# Mutations at the interface between a nanobody and a NUDIX hydrolase

A glutamate projects from the largely helical site studied here on a NUDIX hydrolase from Sphingomonadaceae, offering a hydrogen-bond acceptor next to several nonpolar side chains. The binder modelled against it was a 116-residue nanobody. All structures and outcomes below are computed predictions, plausible but not verified by measurement.

Target sequence: MILQSAAIPYRKSDLNGVEVLLVTSRKRSRWVLPKGKVKRGMPAHQSAAREAFEEAGVVGTISAVPVGTYRQVKTDEDGQAKMIAIRAFPMLVRQENVSWPEMRQRERRWMPINAAIEAVKNGELRALLITFAGAIPDFA

Starting binder sequence: EVQLVESGGGLVQAGGSLRLFCAASGFTVSSNHMAWLRQAPGKRREWVALITSDGDKNYADSVKDRFTISRDNAKNTVSLQMNSLKPEDTAIYFCARHNIRVGTLWGQGTQVTVSS

Predicted complex (target, then binder):
């Protein structure tokens, strides 16, 4: 099973409490976390922070301790379905750029955590975000 | 008023089974996402199983095919059947409820200890 890393970009909002930033998948059909393959020789959480910048245009403080792992099916270049495992790391966003590398390929949207949990279609990602929601006092 | 109370934890030998129960009051389990999570000593809380309001079930890879989440709408409970238990399953197990309007509610947890 191929291991990837994801960021859970979050912020505190006076109106909505904790919000998380989701991005659309490349087909723009689903809300997902920014994620990618772990670069050789790079710690998984730093790789996740890099993906958050590239895919969502955010920079911040990423935790080295993951919330957990979720899986998804991904179609490779040969059309074969593969199961990938994704380790997710909380990232407190400190800066949001108005332009970013993948801004033409992806939308980004801040959502209250409760709405983000409903917006994702992957059941394991939903369970992981529920885990994150219960841990928010530990990250604030 | 709104509460989740876990029960059914205890000490069991590796290879054994336990069934955990989560009793809900103040809301209907069938109208909510319900989950089991666990926290092992020195580790962060991790999700174990989820049953959505629509009845879809998801399991963490480490417990797949060994654990089964179920709900009983008449008793307003959620259960976790845990088979083929391993020492690595030792943790405090928490029931959680989630919906978009009010967010996540946790129970106090029940200890499961699996001896080798």
């Amino acid at each position: 099973m191929i291991l990837q890393s994801a960021a859970i970009p979050y912020r505190k909002s006076d109106l909505n409490g904790v919000e998380v930033l989701l991005v659309t998948s490349r087909k723009r059909s689903r809300w997902v976390l920014p994620k990618g393959k772990v670069k050789r020789g790079m710690p998984a959480h730093q790789s996740a922070a890099r993906e958050a910048f590239e895919e969502a245009g955010v920079v911040g403080t990423i935790s080295a301790v993951p919330v957990g792992t979720y899986r998804q099916v991904k179609t490779d270049e040969d059309g074969q379905a593969k199961m990938i495992a994704i380790r997710a790391f909380p990232m407190l966003v400190r800066q949001e750029n108005v332009s970013w590398p993948e801004m033409r390929q992806r939308e980004r949207r801040w959502m209250p955590i409760n709405a983000a949990i409903e917006a994702v279609k992957n059941g394991e990602l939903r369970a992981l975000l529920i885990t994150f929601a219960g841990a928010i006092p530990d990250f604030a | 008023e709104v509460q989740l109370v876990e029960s059914g934890g205890g000490l069991v030998q590796a290879g054994g089974s336990l069934r955990l129960f989560c009793a809900a009051s103040g809301f209907t389990v069938s109208s909510n996402h319900m989950a089991w999570l666990r926290q092992a000593p020195g580790k962060r809380r991790e999700w174990v199983a989820l049953i959505t309001s629509d009845g879809d079930k998801n399991y963490a890879d480490s417990v797949k095919d060994r654990f089964t989440i179920s709900r009983d709408n008449a008793k307003n409970t959620v259960s976790l059947q845990m088979n083929s238990l391993k020492p690595e399953d030792t943790a405090i197990y928490f029931c959680a409820r989630h919906n978009i309007r009010v967010g996540t509610l946790w129970g106090q947890g029940t200890q499961v200890t699996v001896s080798s």

Numbering runs sequentially along each chain and follows no antibody scheme. In the starting design, binder H33 in CDR1 hydrogen-bonded to that glutamate, target E118. CDR2 lay against target G123, R126 and A127, CDR3 covered the surface around target N114, and framework D61 formed a salt bridge with target R71. Each candidate was made from, and compared with, the best design so far, called the reference.

## 1. L50D and G103M

With L50D and G103M, predicted binding worsened greatly. Binder L50 in CDR2 had rested against target R126 and A127, while G103 in CDR3 only grazed target N114. The candidate could not be placed reliably. Burying a carboxylate in place of leucine may have been costly, but the two mutations were not separated.

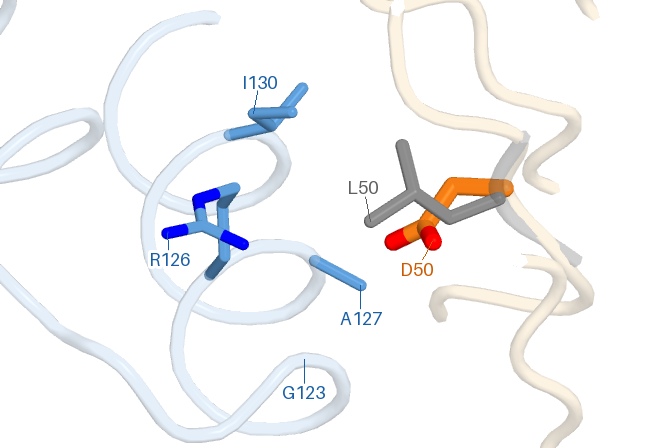
L50D is overlaid on the earlier pose, with the old side chain gray, the new one orange and target G123, R126, A127 and I130 blue. Each close-up shows one of several predicted models, with close polar atoms joined by dashes; the description keeps to bonds found in a majority of the models.

## 2. L50F and I100F

Carrying L50F and I100F, the binder was severely impaired in modelled binding. Binder L50 had contacted target R126 and A127, and I100 in CDR3 had contacted target A115 and E118. No dependable pose emerged. Both positions stayed hydrophobic, so the bulk or shape of one or both rings was a plausible cause.

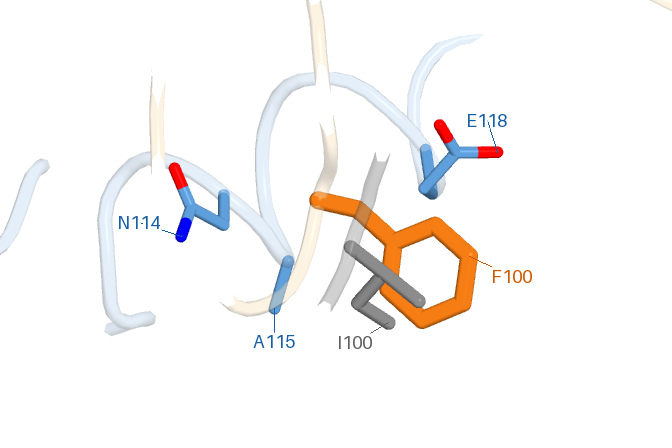
I100F is overlaid on the earlier pose beside target N114, A115 and E118.

## 3. N99D

Relative to the reference, N99D weakened the predicted association. Binder N99 in CDR3 had brushed target N114, whereas aspartate kept no consistent contact. Binder R44 also lost target F139, and binder I100 lost target A115, suggesting that a new charge at this marginal position disturbed the fit elsewhere.

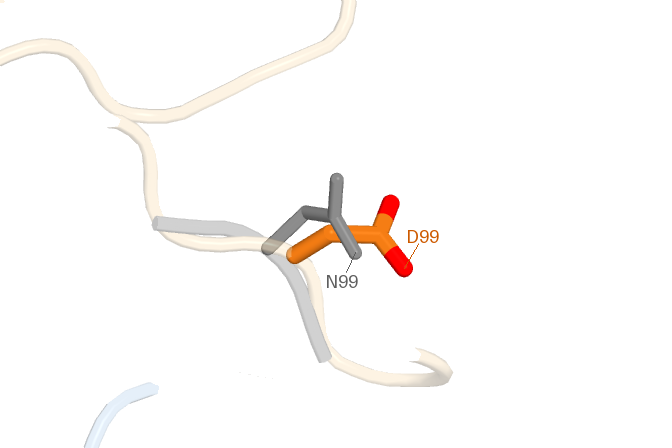
N99D is shown with no target residue near enough to draw.

## 4. L50S

Against the reference, L50S was predicted to lose heavily on binding. Serine replaced the leucine that met target R126 and A127, and the binder no longer had a well-defined placement. This single mutation isolated position 50: a small polar side chain probably could not cover the alanine and the arginine's aliphatic stem as leucine did.

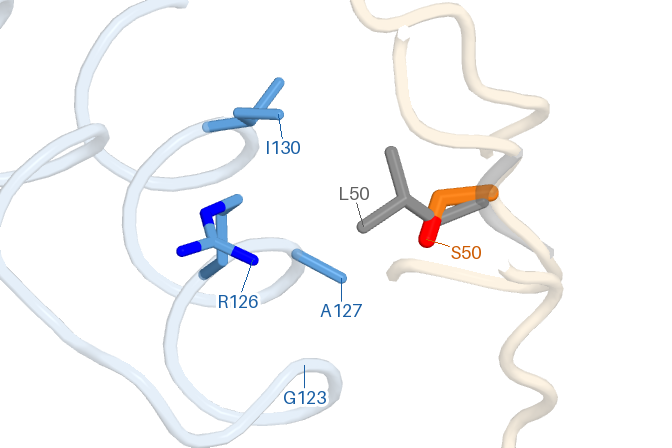
L50S is overlaid on the earlier pose beside target G123, R126, A127 and I130.

## 5. L50R and N58Y

For the candidate with L50R and N58Y, computed binding was far weaker than that of the reference. Binder L50 had lain against target R126 and A127, and N58, also in CDR2, against target G123. The new complex was too uncertain to interpret. Repulsion from target R126 or crowding by tyrosine could each have contributed.

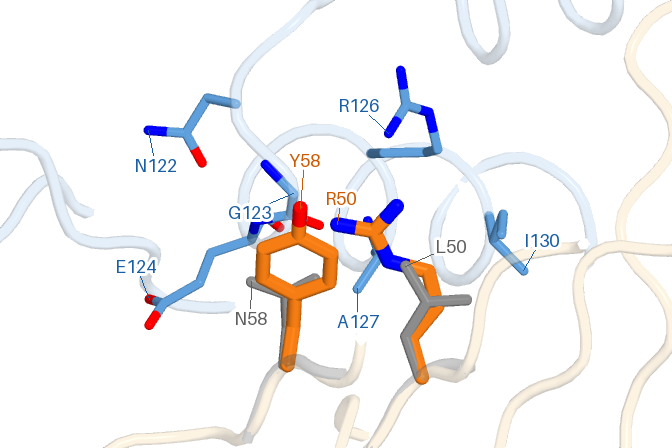
L50R and N58Y are overlaid on the earlier pose beside target N122, G123, E124, R126, A127 and I130.

## 6. G103S

With G103S, predicted binding worsened. Binder G103 had made glancing contact with target N114. Serine held no persistent contact, and the binder adopted a different pose. Glycine permits backbone angles that other residues disfavor, so the CDR3 conformation may have depended on it.

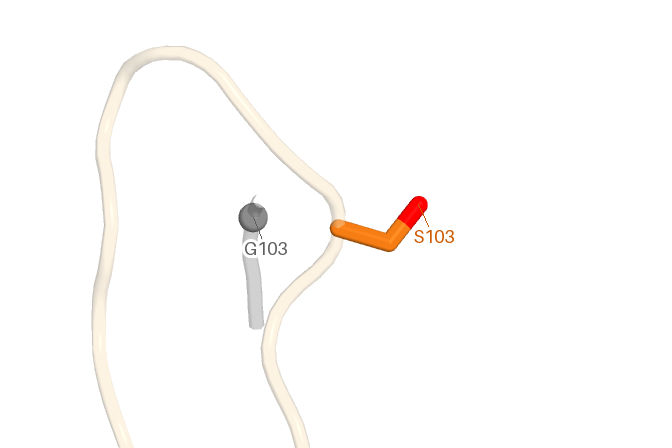
G103S is shown with the old binder overlaid on the new pose and no target residue near enough to draw.

## 7. I100L and V102L

Carrying I100L and V102L, the binder improved in modelled binding. Binder L100 retained isoleucine's contacts with target A115 and E118 and added target N114. Position 102, also in CDR3, only skimmed N114 before and after. Moving the side-chain branch outward at position 100 may have suited the helix surface, although neither mutation was tested alone. Both were carried forward in the new reference.

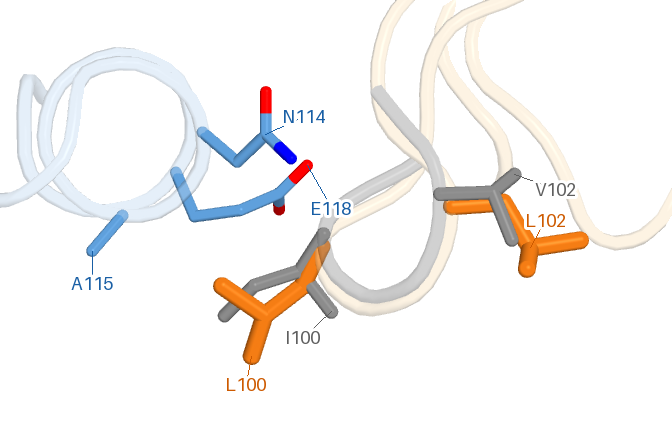
I100L and V102L are shown with target N114, A115 and E118.

## 8. H33Y

Relative to the new reference, H33Y weakened the predicted association. Binder H33 had hydrogen-bonded to target E118 and leaned on R126. Tyrosine touched both but did not form that bond, and binder W47 lost its hydrogen bond to the backbone of target T69. The longer side chain apparently could not present its donor where the glutamate accepted it.

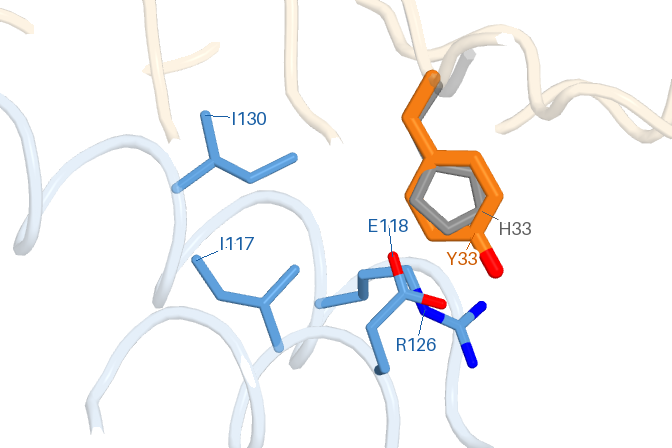
H33Y is shown with target I117, E118, R126 and I130.

## 9. N58Q and Y59D

Against the reference, N58Q with Y59D was expected to lose on binding by a wide margin. Binder N58 had contacted target G123, and the backbone of neighboring Y59 had hydrogen-bonded to target R71. No reliable arrangement was found afterward. Aspartate could in principle keep a backbone bond, so the contacts did not explain the loss.

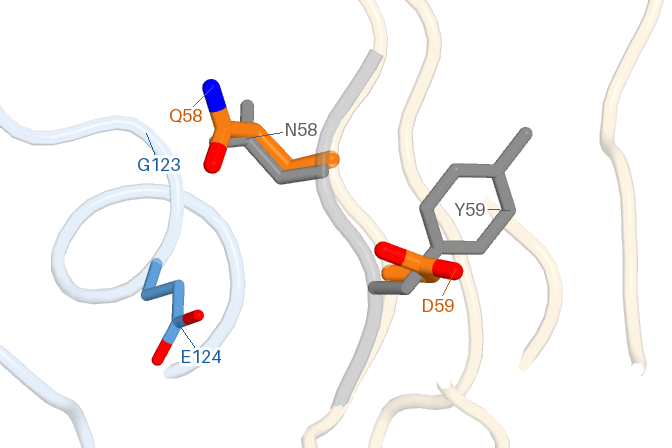
N58Q and Y59D are shown with target G123 and E124.

## 10. R101Y and T104D

For the candidate with R101Y and T104D, computed binding was far weaker than that of the reference. Both CDR3 residues had made only faint contacts, R101 with target N114 and T104 with target N114, I117, I130 and A133. The binder's placement became uncertain. A carboxylate may have suited that mostly nonpolar patch poorly, but replacing the arginine could also have mattered.

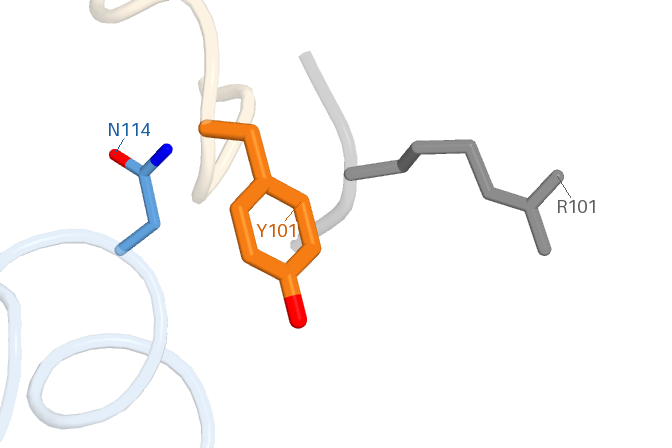
R101Y is overlaid on the earlier pose beside target N114.

## 11. G103S

With G103S, now made in the reference containing L100 and L102, predicted binding worsened again. The glycine's slight contact with target N114 gave way to no lasting contact, and the pose changed. The repeat supported the inference that position 103 mattered through loop shape.

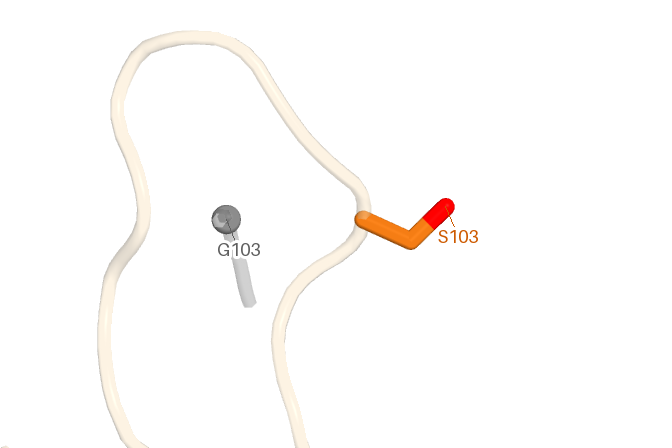
G103S is shown with the old binder superposed on the new pose and no target residue within drawing range.

## 12. T104L

Carrying T104L, the binder improved on the reference in modelled binding. Threonine had only brushed target N114, I117, I130 and A133, whereas leucine settled against A133. Nearby in CDR3, binder H98 exchanged its hydrogen bond to the backbone of target N114 for one to the side chain, and gained a hydrogen bond and packing with target E118. The larger nonpolar residue probably fitted the patch better and helped position H98. T104L was carried forward.

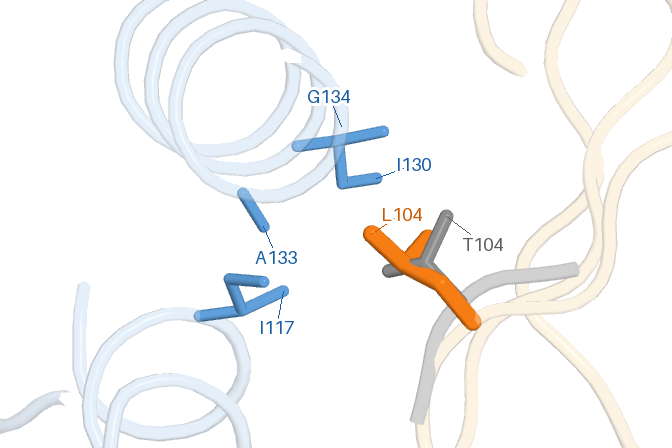
T104L is shown with target I117, I130, A133 and G134.

## 13. Y59K

Relative to the updated reference, Y59K left the predicted association essentially unaltered. Binder K59 kept the hydrogen bond to target R71, presumably because that bond used the binder's backbone and did not require the ring. The mutation was not retained.

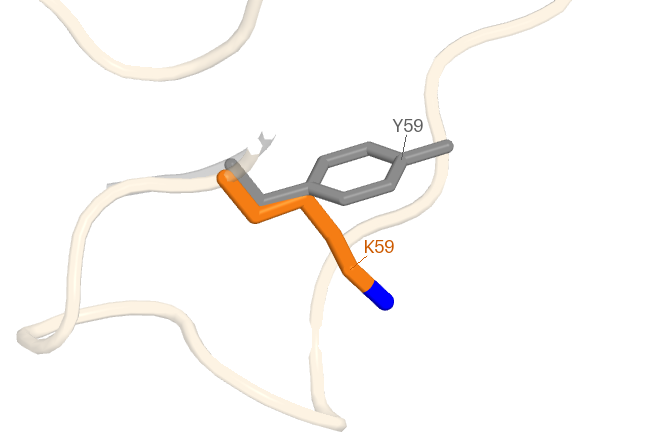
Y59K is shown with no target residue near enough to draw.

## 14. L50H

Against the reference, L50H was predicted to lose heavily on binding. With histidine replacing the leucine against target R126 and A127, no trustworthy pose remained. Since serine had fared similarly, restoring bulk appeared insufficient without leucine's nonpolar character or shape.

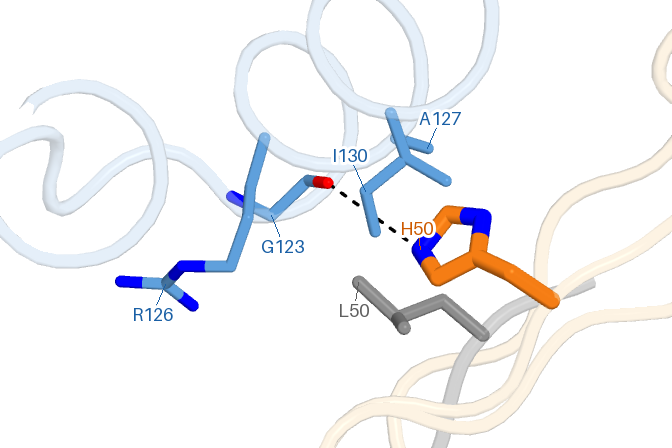
L50H is shown with target G123, R126, A127 and I130.

## 15. N58H and L100P

For the candidate with N58H and L100P, computed binding was about on par with that of the reference. Binder H58 contacted target G123 as asparagine had. Binder P100 kept target E118 but gave up N114 and A115, and binder H98 lost its hydrogen bond and packing with E118. These losses did not explain the tie, though proline's rigidity or the new histidine might have compensated. Neither mutation was retained.

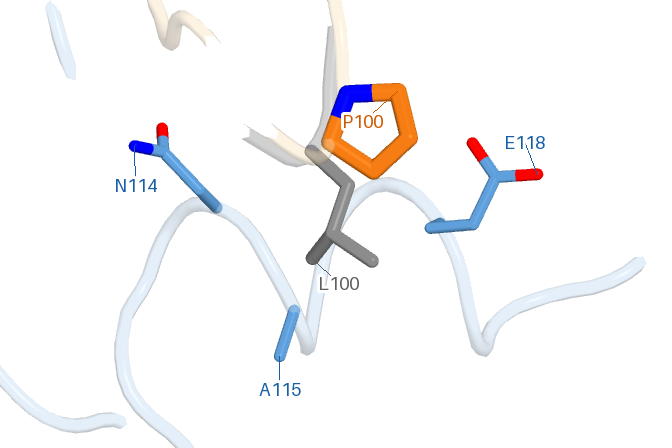
L100P is shown with target N114, A115 and E118.

## 16. L50I and H98F

With L50I and H98F, predicted binding worsened greatly. Binder L50 had contacted target R126 and A127, while H98 had hydrogen-bonded to target N114 and E118 and also lain against I117 and I130. The candidate could not be positioned with confidence. Phenylalanine cannot make those side-chain hydrogen bonds, and isoleucine branches closer to the backbone than leucine, so either mutation could have been responsible.

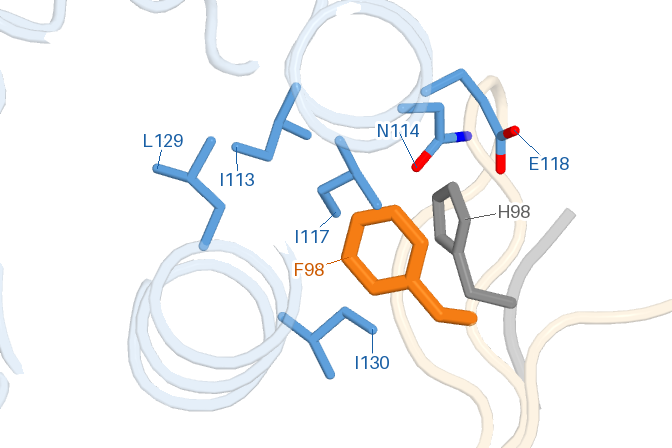
H98F is overlaid on the earlier pose beside target I113, N114, I117, E118, L129 and I130.

## Final design and interface preferences

The best design was candidate 12, which carried I100L, V102L and T104L. Its interface was modelled confidently, and its predicted binding was far better than that of the starting design.

Final binder sequence: EVQLVESGGGLVQAGGSLRLFCAASGFTVSSNHMAWLRQAPGKRREWVALITSDGDKNYADSVKDRFTISRDNAKNTVSLQMNSLKPEDTAIYFCARHNLRLGLLWGQGTQVTVSS

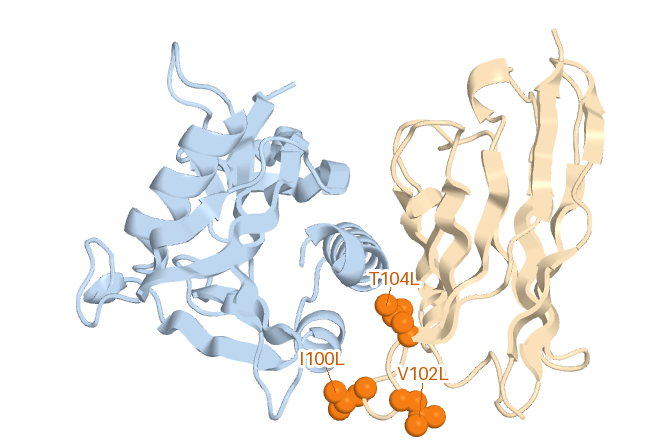
The final complex is shown with the target pale blue, the binder pale orange and the side chains from I100L, V102L and T104L as orange spheres.

The predictions favored a binder that supplied hydrogen bonds to target E118 and N114 and covered the adjoining helical surface with aliphatic side chains. Binder H33 bonded to E118 and H98 to both, while L50 covered target R126 and A127 and L104 covered target A133. Leucines at binder positions 100 and 102 were favored as a pair, with L100 spanning target N114, A115 and E118. Binder position 59 acted through its backbone and tolerated lysine. Framework L37, R44, W47, D61 and W106 also contacted the target, but their preferences were not tested.

The predictions argued most strongly against replacing binder L50: every candidate that did so fared far worse, although only serine and histidine were tested alone. They also disfavored tyrosine at position 33, aspartate at 99 and serine in place of G103. Every candidate that introduced aspartate or phenylalanine lost predicted binding, though most carried a second mutation that may have shared the blame.